Engineer: A helix leucine, surrounded by binder side chains, stands out at this site on a poly(A) polymerase from Clostridia. The target sequence, possibly a single domain, is: MKLKKDANLPDFLRTVAQCKDDVYFKTTQGDVLNLKSELSKYIFLAAAASPMDSFLPLGYIECTGKEDEELLNEYICQM

The starting binder is a nanobody: QVQLVESGGGLAKPGGSLRLSCVATGTDDDIEVAGWYRQAPGKDRELVAEINKDGQTYYADSVKGRFTISRDDAKNAVYLQMSDLKSEDTAVYYCNIILSYDDDNRRRFFAYWGQGTRVTVSS

Folding the sequences together gives this model.
């Protein structure tokens, strides 16, 4: 699941905190961040704000729960 | 190969104390964030406490003032001191550690889970 380019990242992370199961941000280069971690949210936001970093374009959201996918749907690219 | 070794769980009485330990082996990478999650029967896993490399902490409201998280970088270890235990603290406790290292272009991140250690508080 890819994040929308214009997604409100702080709102996205608040919604992740309401998910029942694990939610990860992973990259095609093998990075893994646990987005259910409160302190890792700052790592995610800092990496996403870097002007020279390809972090967000390389990455995707991995949900393990179907109900959680529905909660996150408004932040995810359709198609 | 990175392994997380958890210990310190067991049986306690209400008002008692336990100390959980989580030791990361097989890595020289920095512990970026380390913490404890717990899952009670029939409930979702919840974040309990975390500590980062700068010593900043987070605690769930249900454990504030009773639990203290700490780290010992020389031993590559993270500890959860649990005091004033209550029956609602009964759960399987999981250590989670995010490691980082810098390659040439950017910082890399990897997440690891422990196997879980059971804590039972019986009245």
């Amino acid at each position: 699941m890819k994040l929308k380019k214009d997604a409100n990242l702080p709102d996205f992370l608040r919604t992740v905190a309401q998910c029942k199961d694990d939610v990860y941000f992973k990259t095609t280069q093998g990075d893994v961040l646990n987005l259910k971690s409160e302190l890792s949210k700052y790592i995610f936001l800092a990496a996403a704000a870097s002007p020279m970093d390809s972090f967000l374009p390389l990455g995707y959201i991995e949900c393990t729960g179907k109900e959680d996918e529905e909660l996150l749907n408004e932040y995810i690219c359709q198609m | 190969q990175v392994q997380l070794v958890e210990s310190g769980g067991g049986l306690a009485k209400p008002g008692g104390s336990l100390r959980l330990s989580c030791v990361a082996t097989g890595t020289d990478d920095d512990i970026e964030v380390a913490g404890w999650y717990r899952q009670a029967p029939g409930k979702d896993r919840e974040l309990v406490a975390e500590i980062n490399k700068d010593g900043q902490t987070y605690y769930a409201d249900s454990v504030k003032g009773r639990f203290t998280i700490s780290r010992d970088d020389a031993k590559n270890a993270v500890y959860l001191q649990m005091s004033d235990l209550k029956s609602e603290d009964t759960a399987v406790y999981y250590c989670n550690i995010i490691l980082s290292y810098d390659d040439d272009n950017r910082r890399r991140f990897f997440a690891y889970w422990g196997q879980g250690t059971r804590v039972t508080v019986s009245s």

Analyst: That is target L39. Nearby, the binder's CDR3 loop pairs with the target strand running from G30 to N34. Numbering is sequential along each chain, without an antibody scheme. All structures and binding effects here are computed, and none has been tested experimentally.

Engineer: Binder F109 lies against target L33 and I43, while its backbone hydrogen-bonds to D31 and V32. Does F109->D weaken or strengthen the grip?

Analyst: It weakens the predicted grip greatly, leaving no reliable pose. A short, charged side chain probably suits this hydrophobic patch poorly.

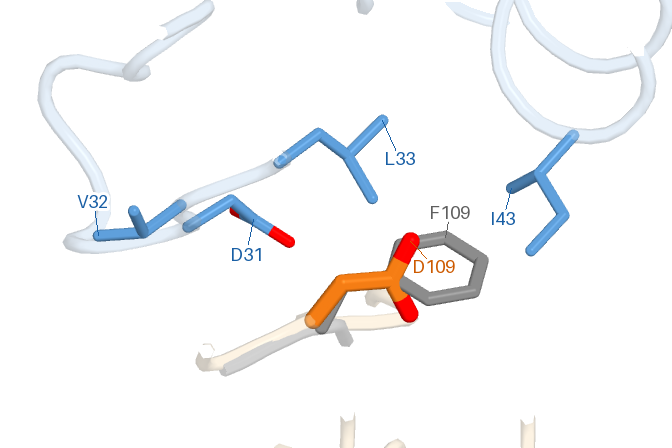
F109->D overlaid on the parent's pose, with the old side chain gray, the new one orange, and target D31, V32, L33 and I43 blue. In every panel, a dashed line is a polar contact in that particular model; the discussion ignores those that don't recur across predictions.

Engineer: Binder I98, also in CDR3, touches target L33. Is I98->D harmful or helpful?

Analyst: Helpful, the prediction says. D98 trades that contact for a hydrogen bond to target S40, suggesting that this spot welcomes a polar group. The gain comes despite binder D44 now sitting near the like-charged target D21. This mutant becomes the parent, the design that later changes build on and are compared with.

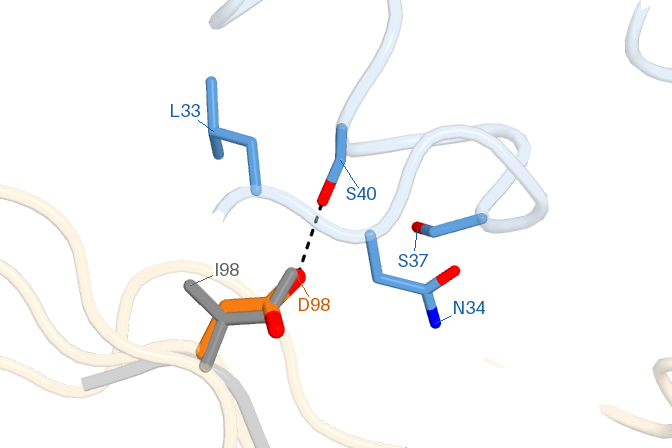
I98->D beside target L33, N34, S37 and S40.

Engineer: Binder Y58, in CDR2, rests on target E38 and L39, F109 covers L33 and I43, and F110 grazes G30 and V32. With Y58->H, F109->L and F110->M, would binding suffer?

Analyst: Yes, predicted binding suffers badly, and no convincing complex forms. Losing aromatic packing is a plausible cause, though this mutant cannot apportion the blame.

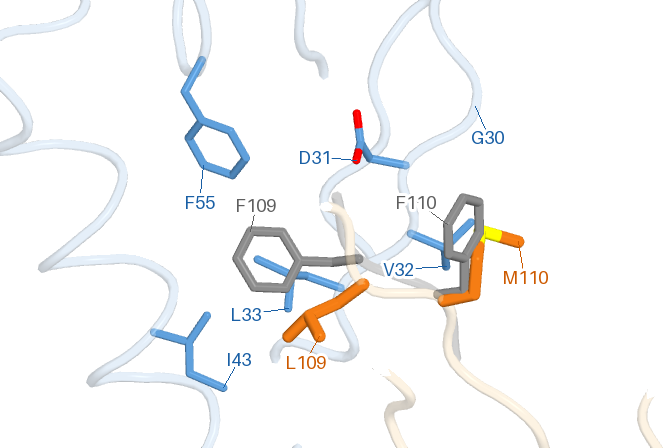
F109->L and F110->M overlaid on the parent's pose, near target G30 to L33, I43 and F55.

Engineer: Binder N105 has no steady contact, while R108 hydrogen-bonds to the backbone of target Q29 and forms a salt bridge with D31. Do N105->I and R108->H, with F109->T at the hydrophobic patch, loosen or tighten the grip?

Analyst: They loosen it sharply in the model, and the binder's placement becomes uncertain. Histidine probably cannot match arginine's reach and charge, nor threonine the ring's surface, but their effects are not separated.

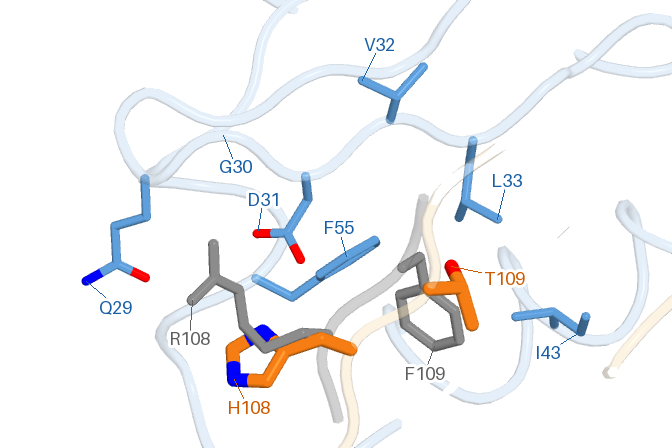
F109->T and R108->H overlaid on the parent's pose, near target Q29 to L33, I43 and F55.

Engineer: Binder E50 hydrogen-bonds to target S37 and the backbone of E38 and L39, where Y58 also rests. Binder R106 bonds to target Q29 and D31. Are E50->D, Y58->K and R106->Y harmful or helpful?

Analyst: Very harmful, by prediction, with no dependable pose. The shorter aspartate may fail to reach the helix backbone, although either other change could matter as much.

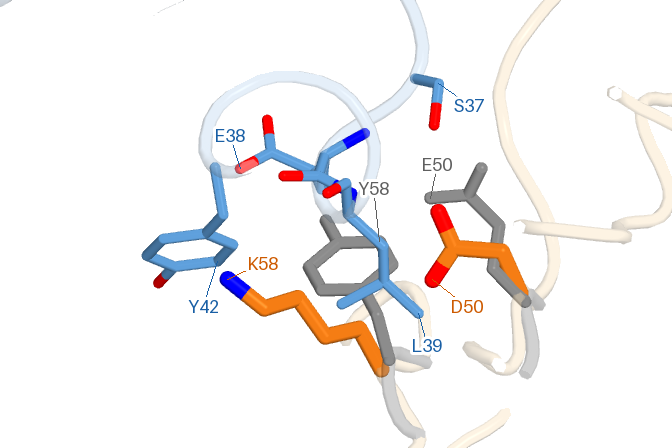
E50->D and Y58->K overlaid on the parent's pose, near target S37, E38, L39 and Y42.

Engineer: If Y58->N alone replaces the ring lying on target E38 and L39, does binding suffer?

Analyst: Yes, computed binding falls steeply. N58 still touches E38 but loses L39. In the binder's framework, L47 also loses target E38, and Y37 loses a bond to the S37 backbone. The ring seems both to cover the leucine and to keep neighboring contacts seated.

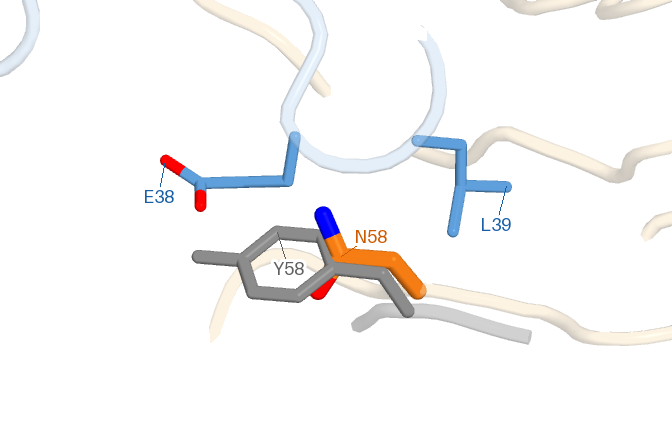
Y58->N beside target E38 and L39.

Engineer: Binder A111, in CDR3, sits against target V32. Does A111->G weaken or strengthen the grip?

Analyst: It weakens the modeled grip severely, and no clear pose emerges. Glycine removes the methyl group and frees the backbone, which may unsettle the loop along the target strand.

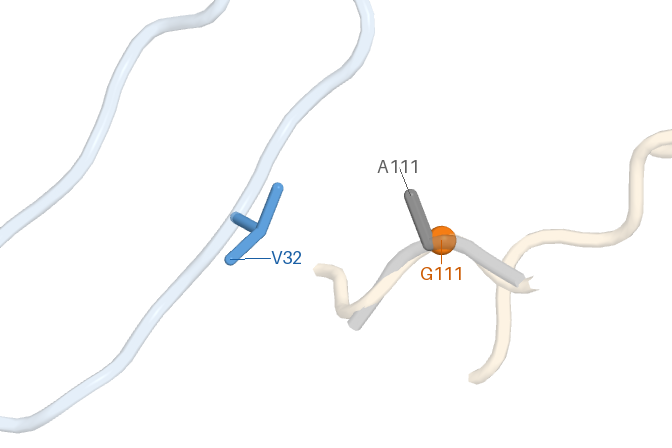
A111->G overlaid on the parent's pose, near target V32.

Engineer: Binder V33, in CDR1, shares target L39 with Y58, and D98 bonds to target S40. Do V33->K, Y58->M and D98->G hurt or help?

Analyst: They are predicted to hurt a great deal, with no trustworthy placement. A charge beside the leucine, a missing ring and a lost hydrogen bond could each contribute.

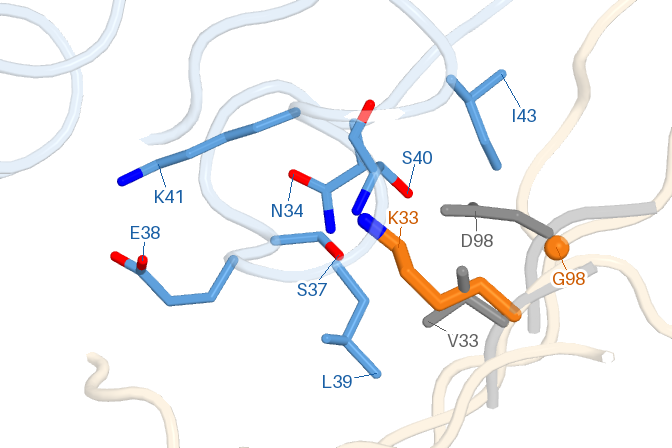
V33->K and D98->G overlaid on the parent's pose, near target N34, S37 to K41, and I43.

Engineer: Binder F109 still lies on target L33 and I43. With F109->Y, would binding suffer?

Analyst: Yes, predicted binding declines. The binder adopts a different pose, in which Y109 hydrogen-bonds to target D22 and N34 and leans on K36 and S37. In this parent, the added hydroxyl may favor polar partners at the expense of the strand pairing.

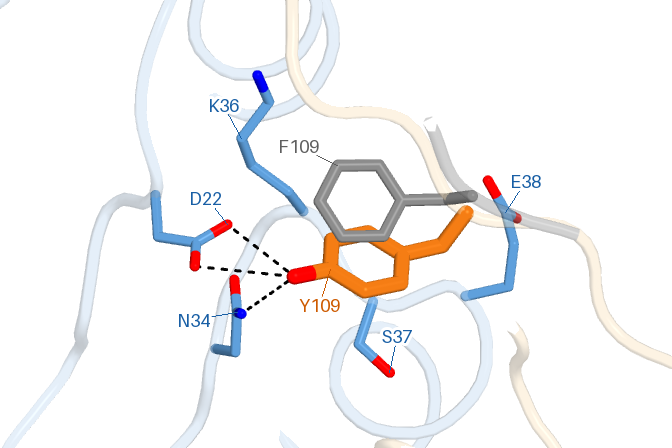
F109->Y with the parent overlaid on the new pose, near target D22, N34, K36, S37 and E38.

Engineer: At that same patch, does F109->L by itself loosen or tighten the grip?

Analyst: It loosens the computed grip. L109 keeps the backbone bond to target V32 but loses the D31 bond and the contacts with L33 and I43. Hydrophobic character seems insufficient without the ring's reach.

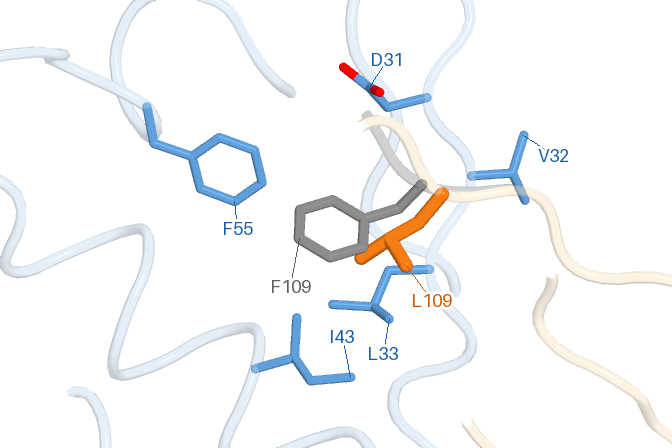
F109->L beside target D31, V32, L33, I43 and F55.

Engineer: Binder E32, in CDR1, touches target I43, D98 bonds to S40, and F109 covers L33 and I43. Are E32->D, D98->Q and F109->Y harmful or helpful?

Analyst: Very helpful, according to the prediction, and this mutant becomes the parent. D32 stays on I43, while Q98 touches L33 and hydrogen-bonds to the backbone of target V32 and N34. Y109 keeps the strand pairing and contacts target D31, L33, I43 and F55. Binder Y37 loses its S37 bond, and R108 its packing against Q29.

Since tyrosine alone fares worse, its effect appears to depend on its companions. Q98 may anchor the loop so that the ring stays in place, but no single change can take the credit.

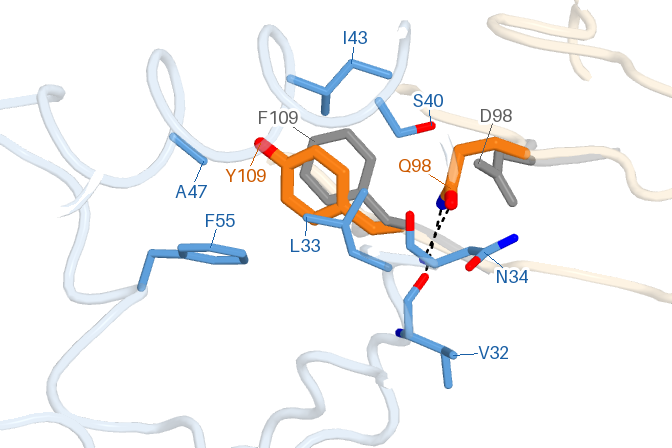
F109->Y and D98->Q beside target V32, L33, N34, S40, I43, A47 and F55.

Engineer: If Y109->M replaces the ring now lying against target L33, I43 and F55, does binding suffer?

Analyst: Yes, heavily in the model, which finds no settled pose. Flexible methionine probably cannot stand in for a broad, rigid ring.

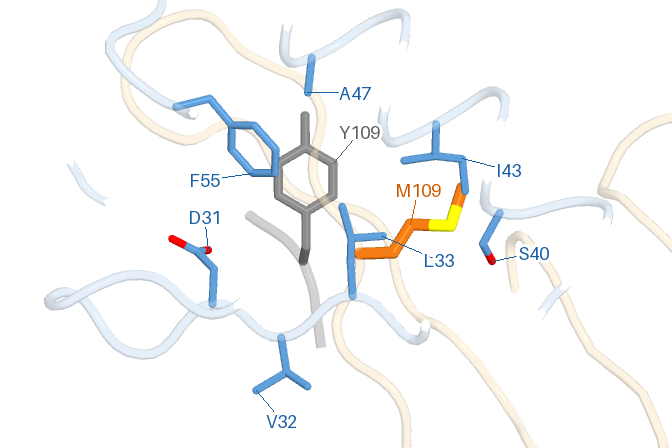
Y109->M overlaid on the parent's pose, near target D31 to L33, S40, I43, A47 and F55.

Engineer: Binder A111 still touches target V32. Does A111->N weaken or strengthen the grip?

Analyst: It strengthens the predicted grip, so the change is carried forward into the parent. N111 touches the same valine with no new hydrogen bond, so the contacts do not explain the gain.

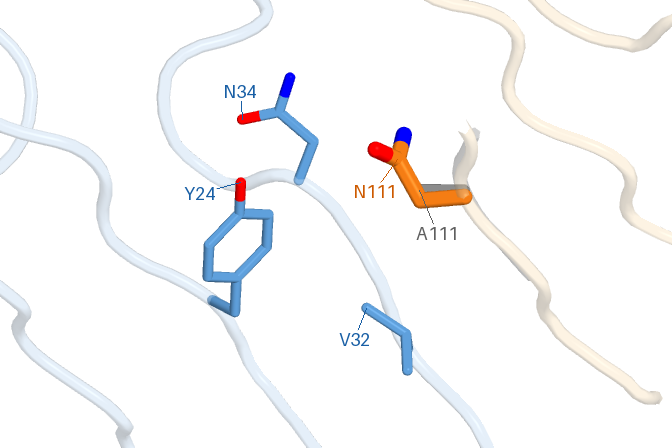
A111->N beside target Y24, V32 and N34.

Engineer: Binder Y58 lies across target E38 and L39. Is Y58->R harmful or helpful?

Analyst: Very harmful, as computed, and no credible complex remains. Arginine might look like a partner for E38, but this position seems to need tyrosine's packing more than an opposite charge.

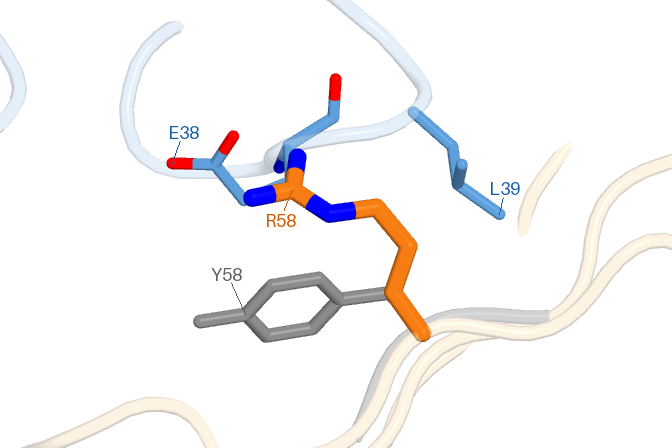
Y58->R overlaid on the parent's pose, near target E38 and L39.

Engineer: Binder Q98 touches target L33 and bonds to the backbone on either side of it. With Q98->Y, would binding suffer?

Analyst: Yes, a large loss is predicted, with the pose unresolved. Tyrosine is probably too bulky here, and it lacks the amide that can both donate and accept backbone hydrogen bonds.

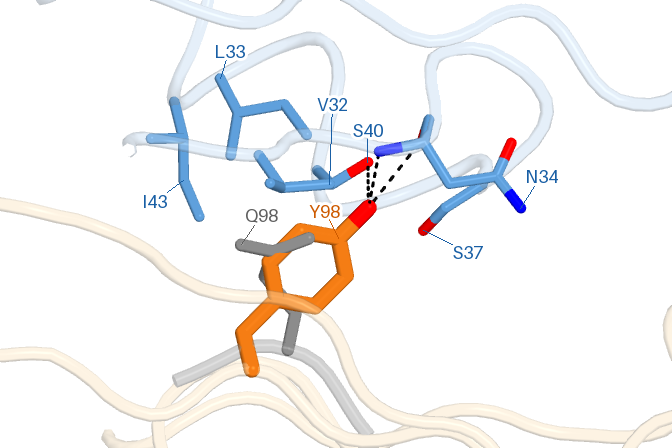
Q98->Y overlaid on the parent's pose, near target V32 to N34, S37, S40 and I43.

Engineer: In this parent, binder Y109 rests on target D31, I43 and F55. Does Y109->N loosen or tighten the grip?

Analyst: It loosens the modeled grip drastically, leaving no reliable placement. Like aspartate earlier, a small polar residue probably leaves the hydrophobic patch uncovered.

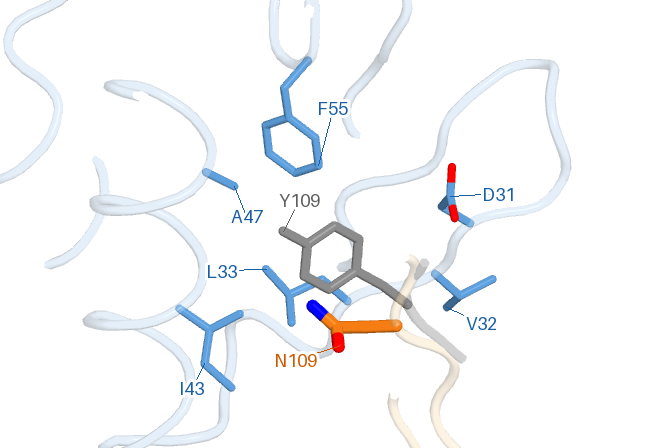
Y109->N overlaid on the parent's pose, near target D31 to L33, I43, A47 and F55.

Engineer: Binder Y58 covers target E38 and L39, Y109 covers D31, I43 and F55, and N111 touches V32. Do Y58->N, Y109->F and N111->Q hurt or help?

Analyst: They hurt predicted binding greatly. F109 fits against target L33, I43, A47 and F55, and Q111 keeps V32, but N58 again loses L39. Binder Y37 and N96 also lose their bonds to target N34, while R106 and F110 gain contacts with target L58 and G30. Y58->N is the likeliest cause, given its cost alone in an earlier parent.

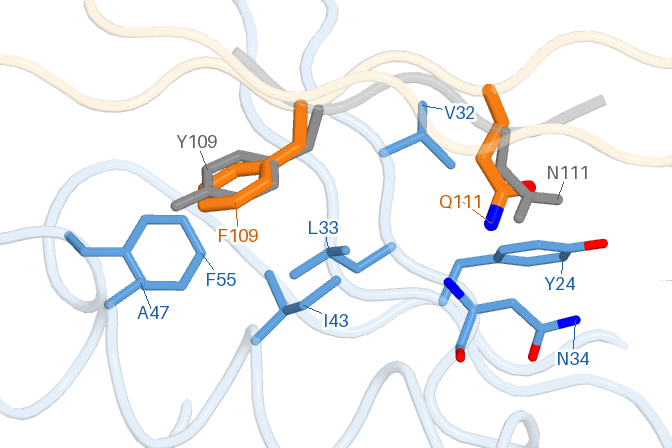
Y109->F and N111->Q beside target Y24, V32 to N34, I43, A47 and F55.

Engineer: Which design comes out best overall?

Analyst: The one carrying E32->D, I98->Q, F109->Y and A111->N relative to the start. It is predicted to bind far better than the starting nanobody, with a confidently modeled interface. Its sequence is: QVQLVESGGGLAKPGGSLRLSCVATGTDDDIDVAGWYRQAPGKDRELVAEINKDGQTYYADSVKGRFTISRDDAKNAVYLQMSDLKSEDTAVYYCNIQLSYDDDNRRRYFNYWGQGTRVTVSS

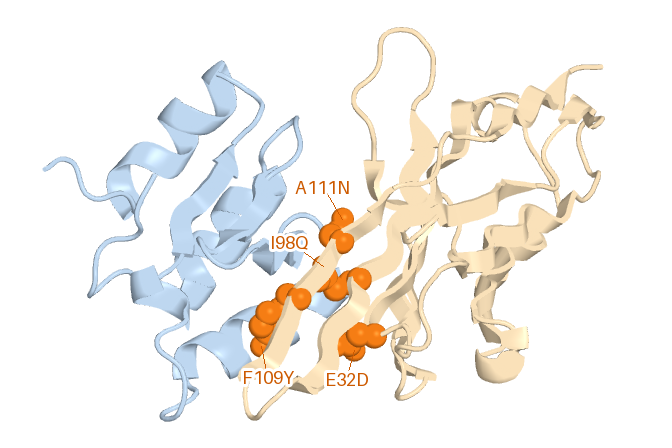
The whole final complex, with the target pale blue, the binder pale orange, and side chains that differ from the start as orange spheres.

Engineer: What does this target want from a binder?

Analyst: The predictions favor a CDR3 paired with the target strand at V32, with an aromatic ring at binder position 109 over target I43 and F55. Tyrosine serves there in the company of binder D32 and Q98. Position 98 favors a modest polar side chain, with glutamine reaching the strand's backbone, and 111 does best with asparagine among the residues tried alone.

At the helix, they favor keeping binder Y58 on target E38 and L39. The best design also retains binder V33 and E50 there, R108 against target D31, and Y37 and N96 on target N34, though none of these is changed in isolation. They argue against nonaromatic residues at 109, a bulky ring at 98, glycine at 111, and trading Y58 for a small polar or positively charged side chain.